# A nanobody against a strand and helix of an IS200-like transposase domain

An exposed strand beside a greasy helix poses two chemical problems at once: backbone groups need hydrogen-bond partners, while the neighboring side chains offer mostly nonpolar surface. That was the site on this target, a Transposase IS200-like domain-containing protein from Myroides. All structures here were modelled, so every effect on binding is a prediction rather than a measurement.

Target sequence: MNLNNKIYRSPSNRAQWWDYSNNGTYFITICTKDRINYFGTIQQEEIILSPLGHSVLKCWNNIPLYHPYVILDAFIIMPNHIHGILHINNSNTFNDNSTLKKECKVTSGSLGSIIRGFKVGVKKDAYTLNIPFFWQPRYHDHIIRTAESYIKIANYIIMNPITWKQDKFYNNL

Starting nanobody: QVQLQESGGGLVQAGGSLRLSCAASGNINSNSTMGWYRQAPGKEREFVAAIRGESNTLYADSVKGRFTISRDNAKNTVYLQMNSLKPEDTAVYYCASKALSYWGQGTQVTVSS

Backbone model:
């Protein structure tokens, strides 16, 4: 029952988004090979997705279907790269502490395997579309350790289409 | 595709309360994050609050203890309850779906002294 008119949630909620001992919040950047604008164009400060850009959106949104312990946060598709925030929360896969410790070894869906699956999905769709698409090798990840850092990074992601011409990945190819 | 429409803004005296609503049309992934942002005249747009899933919330320091974000998945709506309002809270408030940086048109909140 919603009691929000007279009762506020406790300040302890600030610890609540992540657990740095077993879970994590990650800022991810993945680029196309040679900064080729495979995913669309920026028009009027908005991304207009190409067919492969739509595949990127689909594959990203499907991550929790394959990795139920992942929670999606801010995400943007730029013409030649993506930025996203992923929360990894293993609590959805555990029933008790002793079982959780054993299954952490078995259910260790590393960030690498999550991103690899995403990249493979987009590559398969590119093949089906007859697009000669390549990712830049690897990806960039940064663990987000504070609420302040999260706010700054999430704001960066949301504002990226507006600031595209000043972006370090910008080109007009 | 998601479309967002804010409502509930207006003029209120300092110390007062307002409740903003953000109605979303289209299919919102329940595992996504929704947020509120605001922009005062001559300033950059700034984060106010976010809700992840059903109950994971985050607030800017300037609004902690005064503002509460919540969501009603049956109505496809996100709320911002704003209490103990100050003149510094005067701004256009925007609802955002973070997945594609999609924004509503904004609703004006004006807090008079």
């Amino acid at each position: 029952m919603n009691l929000n008119n007279k009762i506020y949630r406790s300040p302890s909620n600030r610890a609540q988004w992540w657990d740095y001992s077993n879970n994590g919040t990650y800022f991810i950047t993945i680029c196309t090979k040679d900064r080729i604008n495979y995913f669309g164009t920026i028009q009027q400060e908005e991304i207009i997705l190409s067919p492969l850009g739509h595949s990127v959106l689909k594959c990203w949104n499907n991550i929790p279907l394959y990795h139920p312990y992942v929670i999606l946060d801010a995400f943007i598709i730029m013409p030649n790269h993506i930025h996203g925030i992923l929360h990894i929360n293993n609590s959805n896969t555990f029933n008790d502490n002793s079982t959780l410790k054993k299954e952490c070894k078995v259910t260790s869906g590393s960030l690498g395997s999550i991103i690899r699956g995403f990249k493979v999905g987009v590559k398969k769709d590119a093949y089906t579309l007859n697009i000669p698409f390549f990712w830049q090798p690897r990806y960039h990840d940064h663990i987000i350790r504070t609420a302040e850092s999260y706010i700054k990074i999430a704001n960066y992601i949301i504002m990226n289409p507006i600031t595209w011409k000043q972006d370090k990945f910008y080109n007009n190819l | 595709q998601v479309q967002l429409q804010e409502s509930g803004g207006g003029l209120v005296q300092a110390g007062g309360s307002l409740r903003l609503s953000c109605a979303a049309s289209g299919n919102i992934n329940s595992n996504s994050t929704m947020g509120w942002y605001r922009q005062a005249p001559g300033k950059e747009r700034e984060f106010v609050a976010a809700i992840r899933g059903e109950s994971n919330t985050l607030y800017a320091d300037s609004v902690k203890g005064r503002f509460t974000i919540s969501r009603d998945n049956a109505k496809n709506t996100v709320y911002l309850q704003m209490n103990s309002l100050k003149p510094e809270d005067t701004a256009v408030y925007y609802c955002a779906s973070k997945a594609l940086s999609y924004w509503g048109q904004g609703t004006q909140v004006t807090v008079s002294s």

Numbering runs sequentially along each chain, not by an antibody scheme. Initially, the binder's CDR1 and CDR3 met the target strand around L72 to F75, CDR2 reached target W17 and Y150, and the framework covered target helix residues I151 and I158. Each variant was made from, and compared with, the best design so far, called the working design.

## CDR3 and the target strand

The first variant combined K98L and S101N in CDR3. K98 had packed against target A74 and hydrogen-bonded to Y150 and the F75 backbone, while S101 grazed the area around target I76. The modelled interaction got much stronger, and this became the working design. L98 kept only the A74 packing, and N101 had no steady contact. Removing a charge from a greasy patch may have helped, though the two substitutions were not separated.

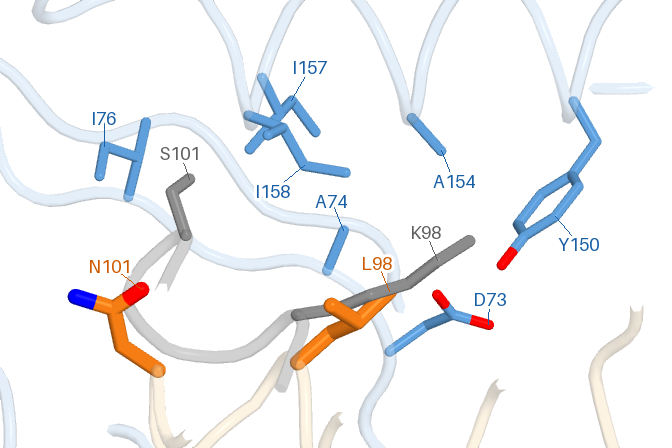
K98L and S101N near target A74, I76 and Y150, with old side chains gray, new ones orange and target residues blue. Dashes in these pictures mark polar contacts in a single prediction; the text follows the consensus of the predictions, so the two can differ.

Next came E54V in CDR2, where the glutamate had no steady contact, and A99S in CDR3, where alanine packed on target L72 and paired with the D73 backbone. The calculation was essentially indifferent, and neither was kept. V54 stayed free and S99 only brushed the strand. The binder shifted, giving up CDR1's backbone bonds to target L72 while its R45 reached target M159, so losses and gains may have cancelled.

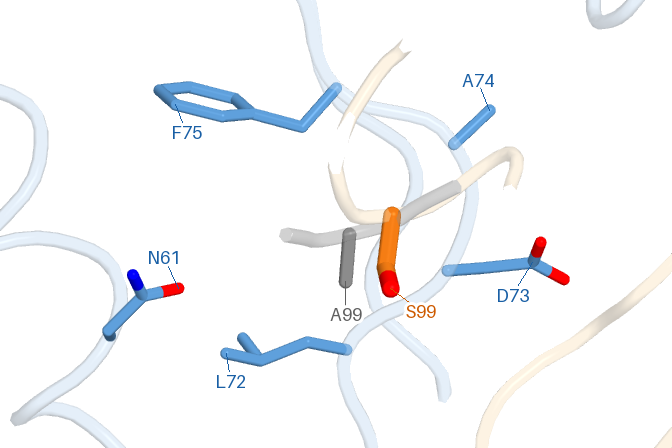
A99S beside target L72, D73 and F75.

A50F and L98Y enlarged a CDR2 residue that skimmed target Y150 and the leucine resting on target A74. The pair was computed to be unfavorable. F50 packed on Y150, and Y98 reached target A154 and I158 and bonded to the F75 backbone, but CDR1 lost its L72 pairing. The added bulk may have displaced the binder; extra contacts did not guarantee a better fit.

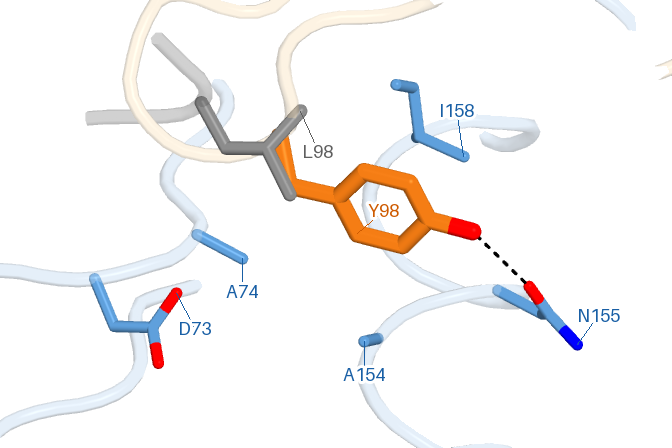
L98Y among target A74, A154 and I158.

## CDR1 and the neighboring loops

T33N changed a CDR1 threonine that hydrogen-bonded to the target L72 backbone and both packed on and bonded to D73. The modelled interaction became far weaker. N33 still engaged D73, but it and binder N31 lost their backbone bonds to L72. Threonine's compact, branched shape probably suited this spot better than a longer amide.

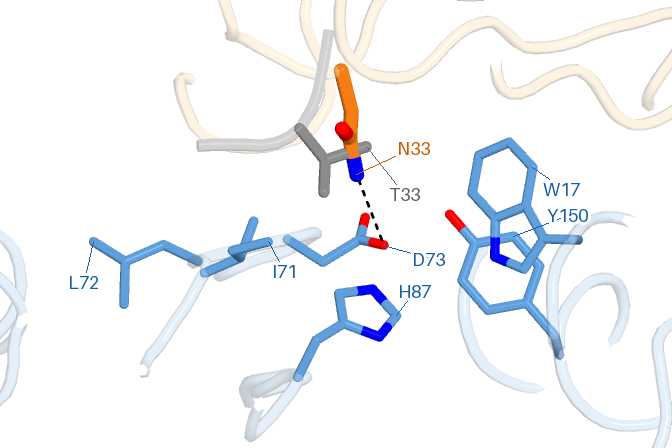
T33N next to target L72 and D73.

T33D with L98S replaced both that threonine and the leucine on target A74. The calculation strongly disfavored the combination and gave no reliable binding geometry. An aspartate could repel target D73, and serine would offer A74 little nonpolar surface, but neither explanation was isolated.

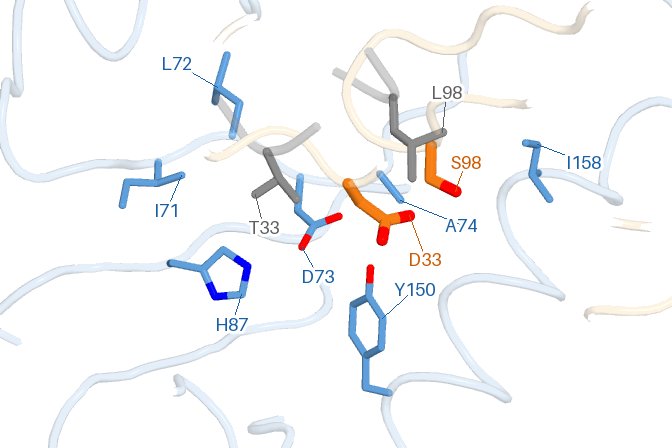
T33D and L98S with target L72, D73 and A74.

The same two positions, facing target L72, D73 and A74, were then tried as T33N and L98Y. The modelled interaction got weaker. N33 kept a hydrogen bond to D73 and Y98 again spread onto the helix, while binder R52 left target I71 and H87. The loss was smaller than with T33N alone, so tyrosine may have partly compensated in this setting.

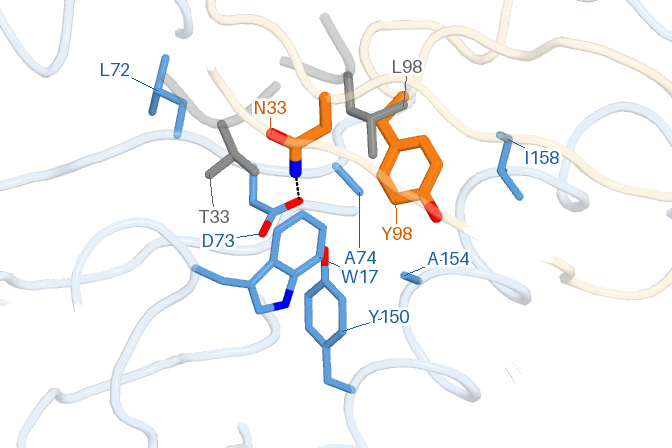
T33N and L98Y near target D73, A74 and I158.

T33Y was paired with L100H, swapping the threonine at target L72 and D73 and a CDR3 leucine lightly touching target L57 and N61. This was computed to be highly unfavorable. In a shifted pose, Y33 left the strand for target Y150, and H100 found no steady partner. The ring was probably too large for threonine's place.

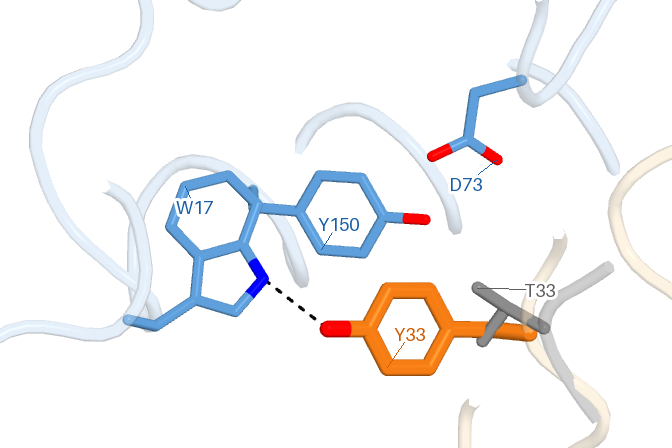
T33Y near target D73 and Y150, with the old binder overlaid on the new pose.

L100V alone shortened the leucine that grazed target L57 and N61. The calculation disfavored it. V100 made no steady contact, and the binder moved, losing CDR1's pairing with target L72. Even a light contact may have depended on leucine's reach.

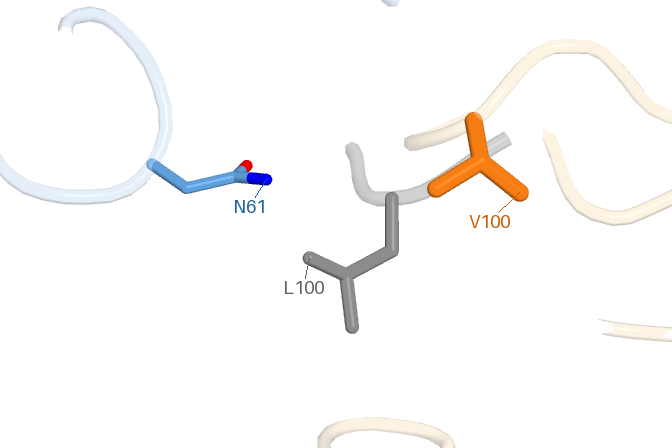
L100V near target N61.

T33Y was also tested by itself, again replacing the threonine against target L72 and D73. The modelled interaction weakened sharply. Y33 settled on target Y150 and I151, and binder R52 lost its contact with target I71 and its bond to H87. Tyrosine was thus enough for a large predicted loss without H100.

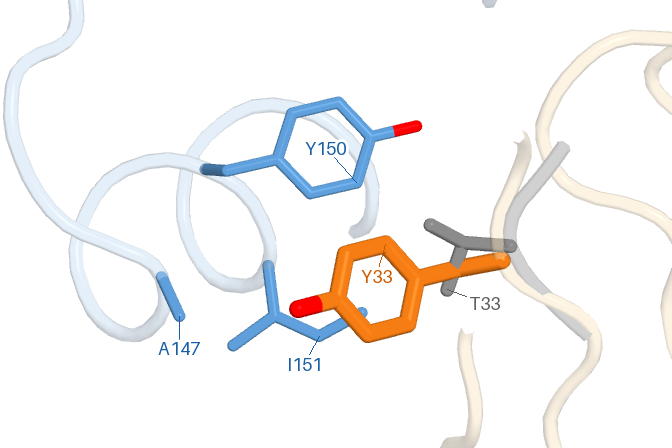
T33Y by target Y150 and I151, with the old binder overlaid on the new pose.

N31T altered a CDR1 asparagine that packed on target P64 and hydrogen-bonded to the backbones of P68, V70 and L72. The modelled interaction hardly changed, and the working design stayed. T31 merely brushed target I71, suggesting that those bonds had contributed little net benefit, perhaps because water could replace them.

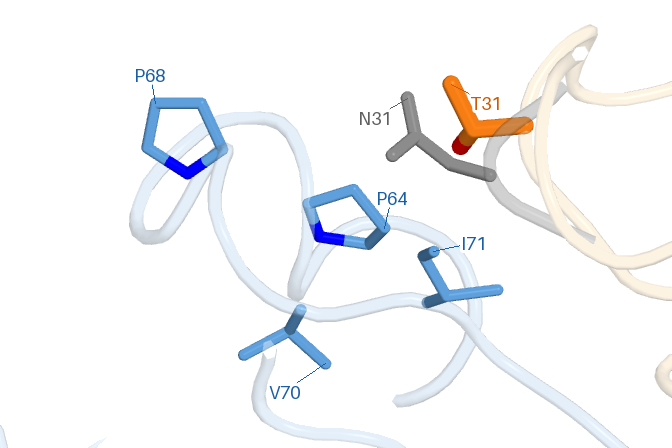
N31T beside target P64, P68, V70 and I71.

S30A, T33N and S55R changed two serines without steady contacts, in CDR1 and CDR2, plus the threonine at target L72 and D73. The set was heavily disfavored by the calculation. A30 stayed free, R55 skimmed target N13, and N33 bonded to target D73 and Y150 but not L72. The result resembled T33N alone, making that substitution the likely cause.

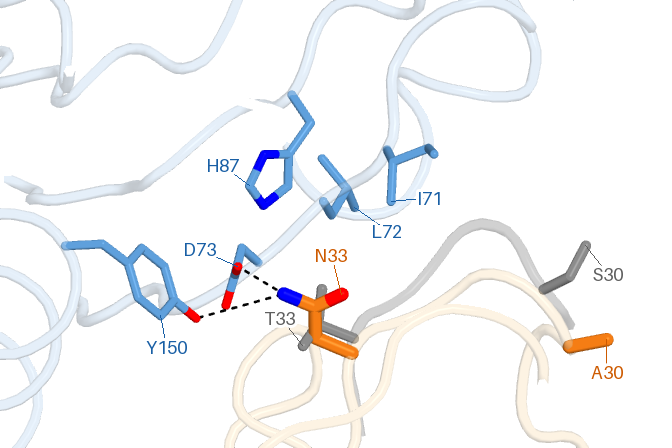
T33N and S30A with target L72, D73 and Y150.

## CDR2, CDR3 and the helical faces

S32Q and L58S replaced a CDR1 serine grazing target I71 and L72 and a CDR2 leucine packed on target A147 and Y150. Together they were computed to be unfavorable. Q32 barely met L72, while S58 touched target I151 instead as the pose shifted. Losing leucine's nonpolar cover on the helix was a plausible cost, although it was not tested alone.

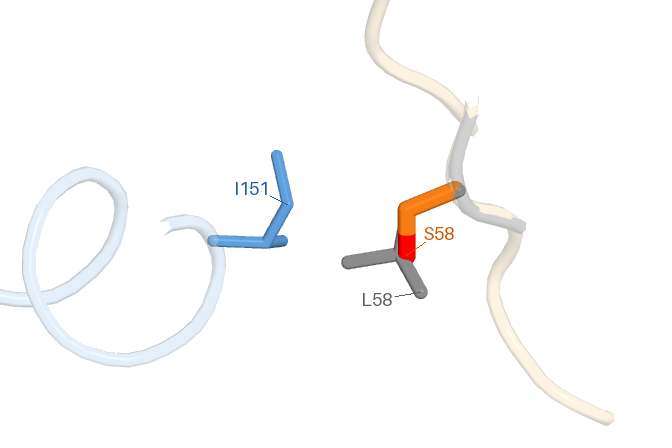
L58S near target I151, with the old binder overlaid on the new pose.

L98D put a carboxylate in place of the leucine packed on target A74. The modelled interaction got much weaker, and no dependable pose emerged. A negative charge would probably be costly to bury here, particularly near target D73.

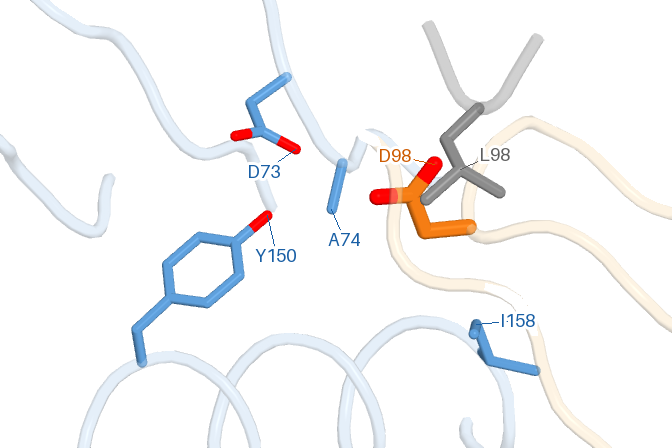
L98D among target D73, A74 and I158.

N101G removed a CDR3 side chain that had no steady target contact. The calculation favored it, and it entered the working design. G101 lay lightly against target F75, I76 and I158. The binder shifted, with framework Y37 gaining target N155 and R45 and W103 gaining M159, while CDR1 released L72. Glycine's small size or flexibility may have let the framework settle onto the helix.

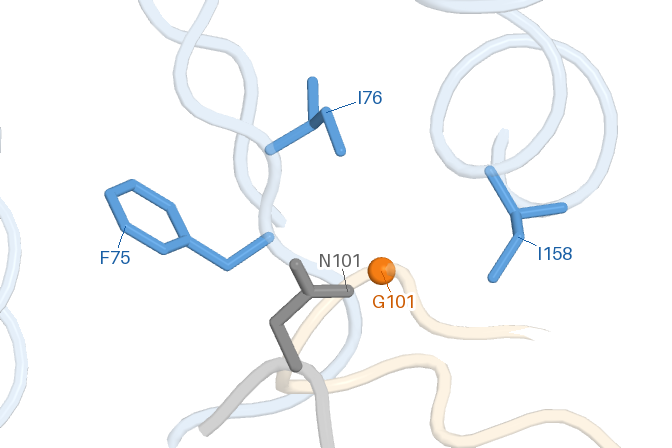
N101G near target F75, I76 and I158.

S55H, N56G and A99M came together. Neither CDR2 residue had a steady contact, and A99 now only skimmed target D73 to F75. The modelled interaction got stronger, so all three were carried forward. H55 brushed target Q16, G56 stayed free, and M99 packed on F75. In the new pose, binder L100 packed on target L57 and F75 and paired with the F75 backbone. Better seating of CDR3 was a likely reason, though no single substitution could be credited.

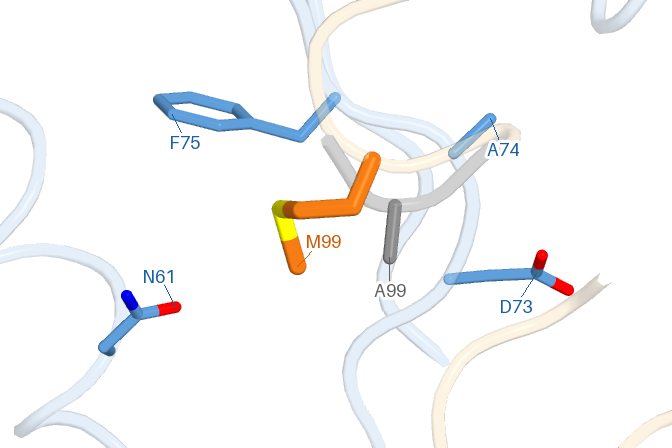
A99M beside target D73, A74 and F75.

S97G and L100I followed in CDR3. S97 had grazed target I158, and L100 had packed on target L57, F75 and I77. This variant was computed to be unfavorable. G97 still grazed I158, and I100 kept L57 and the F75 backbone bond but lost the packing on F75 and I77. As with valine, branching close to the backbone may have fitted poorly, though glycine could also have contributed.

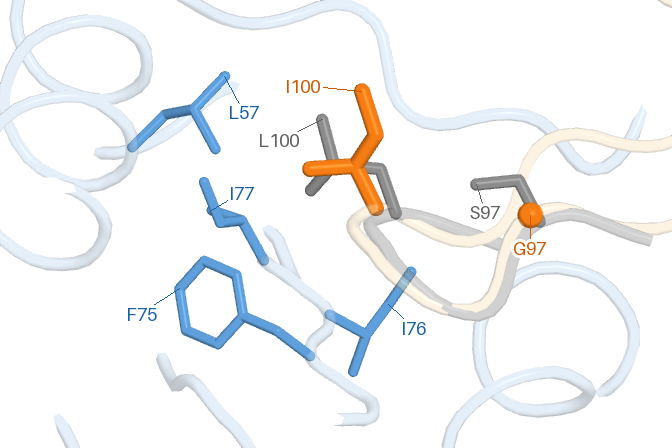
L100I and S97G with target L57, F75 and I77.

G56P and M99V changed a CDR2 glycine without steady contacts and the methionine lying on target F75. The pair was favored by the calculation and joined the working design. P56 just touched target Q16, V99 brushed D73 and F75, and binder L100 lost its packing on F75. The contacts did not explain the gain; both new residues restrict the backbone and may have steadied the loops.

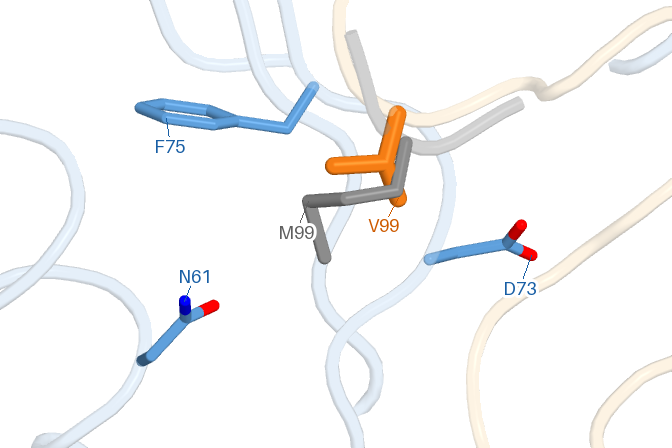
M99V near target D73 and F75.

L58M and L100I replaced one leucine spanning target W17, A147, Y150 and I151 and another packed on target L57 and I77 and paired with F75. The modelled interaction became much weaker. The pose shifted, M58 kept the helix but lost W17, and I100 had no steady contact. Both positions may have needed leucine's shape, but their effects were not separated.

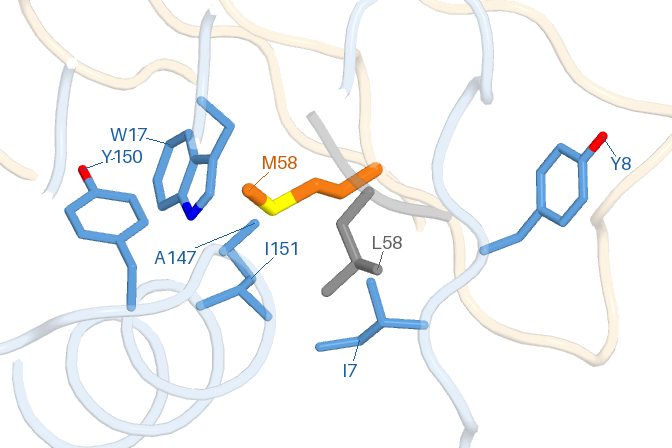
L58M among target W17, A147, Y150 and I151, with the old binder overlaid on the new pose.

## The whole interface

The best design overall carried S55H, N56P, K98L, A99V and S101G relative to the start. Its modelled interaction was much stronger than the starting nanobody's, and its interface was predicted with confidence.

Final nanobody: QVQLQESGGGLVQAGGSLRLSCAASGNINSNSTMGWYRQAPGKEREFVAAIRGEHPTLYADSVKGRFTISRDNAKNTVYLQMNSLKPEDTAVYYCASLVLGYWGQGTQVTVSS

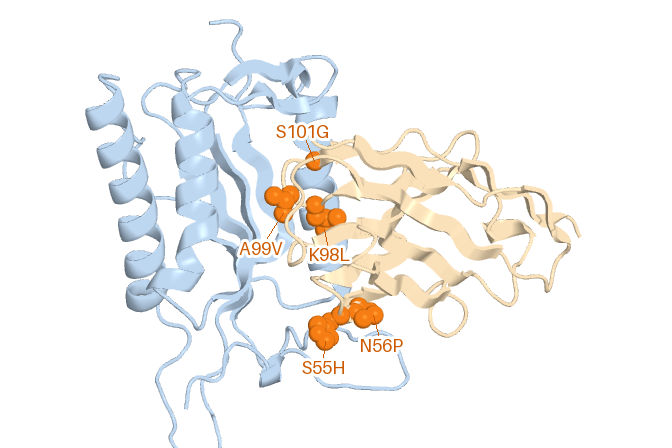
The final complex, with the target pale blue, the binder pale orange and side chains differing from the start as orange spheres.

The predictions favored a largely nonpolar interface with a few well-placed polar contacts. Binder L98 covered target A74 and I158, L100 reached target L57 and I77, and both paired with the target F75 backbone. Binder L58 bridged target W17 and the helix, while framework Y37, F47 and W103 covered that helix from I151 to I162. Target D73 took a hydrogen bond from binder T33 and a salt bridge from R52, although R52 and the framework were never varied.

On the binder, the calculations favored compact threonine at 33, leucine at 58, 98 and 100, and glycine at 101, with nonpolar residues at 99 succeeding in combinations. They argued against larger or acidic residues at 33, charge at 98, and valine or isoleucine at 100. CDR1's backbone pairing with target L72 appeared dispensable once CDR3 and the framework were well seated.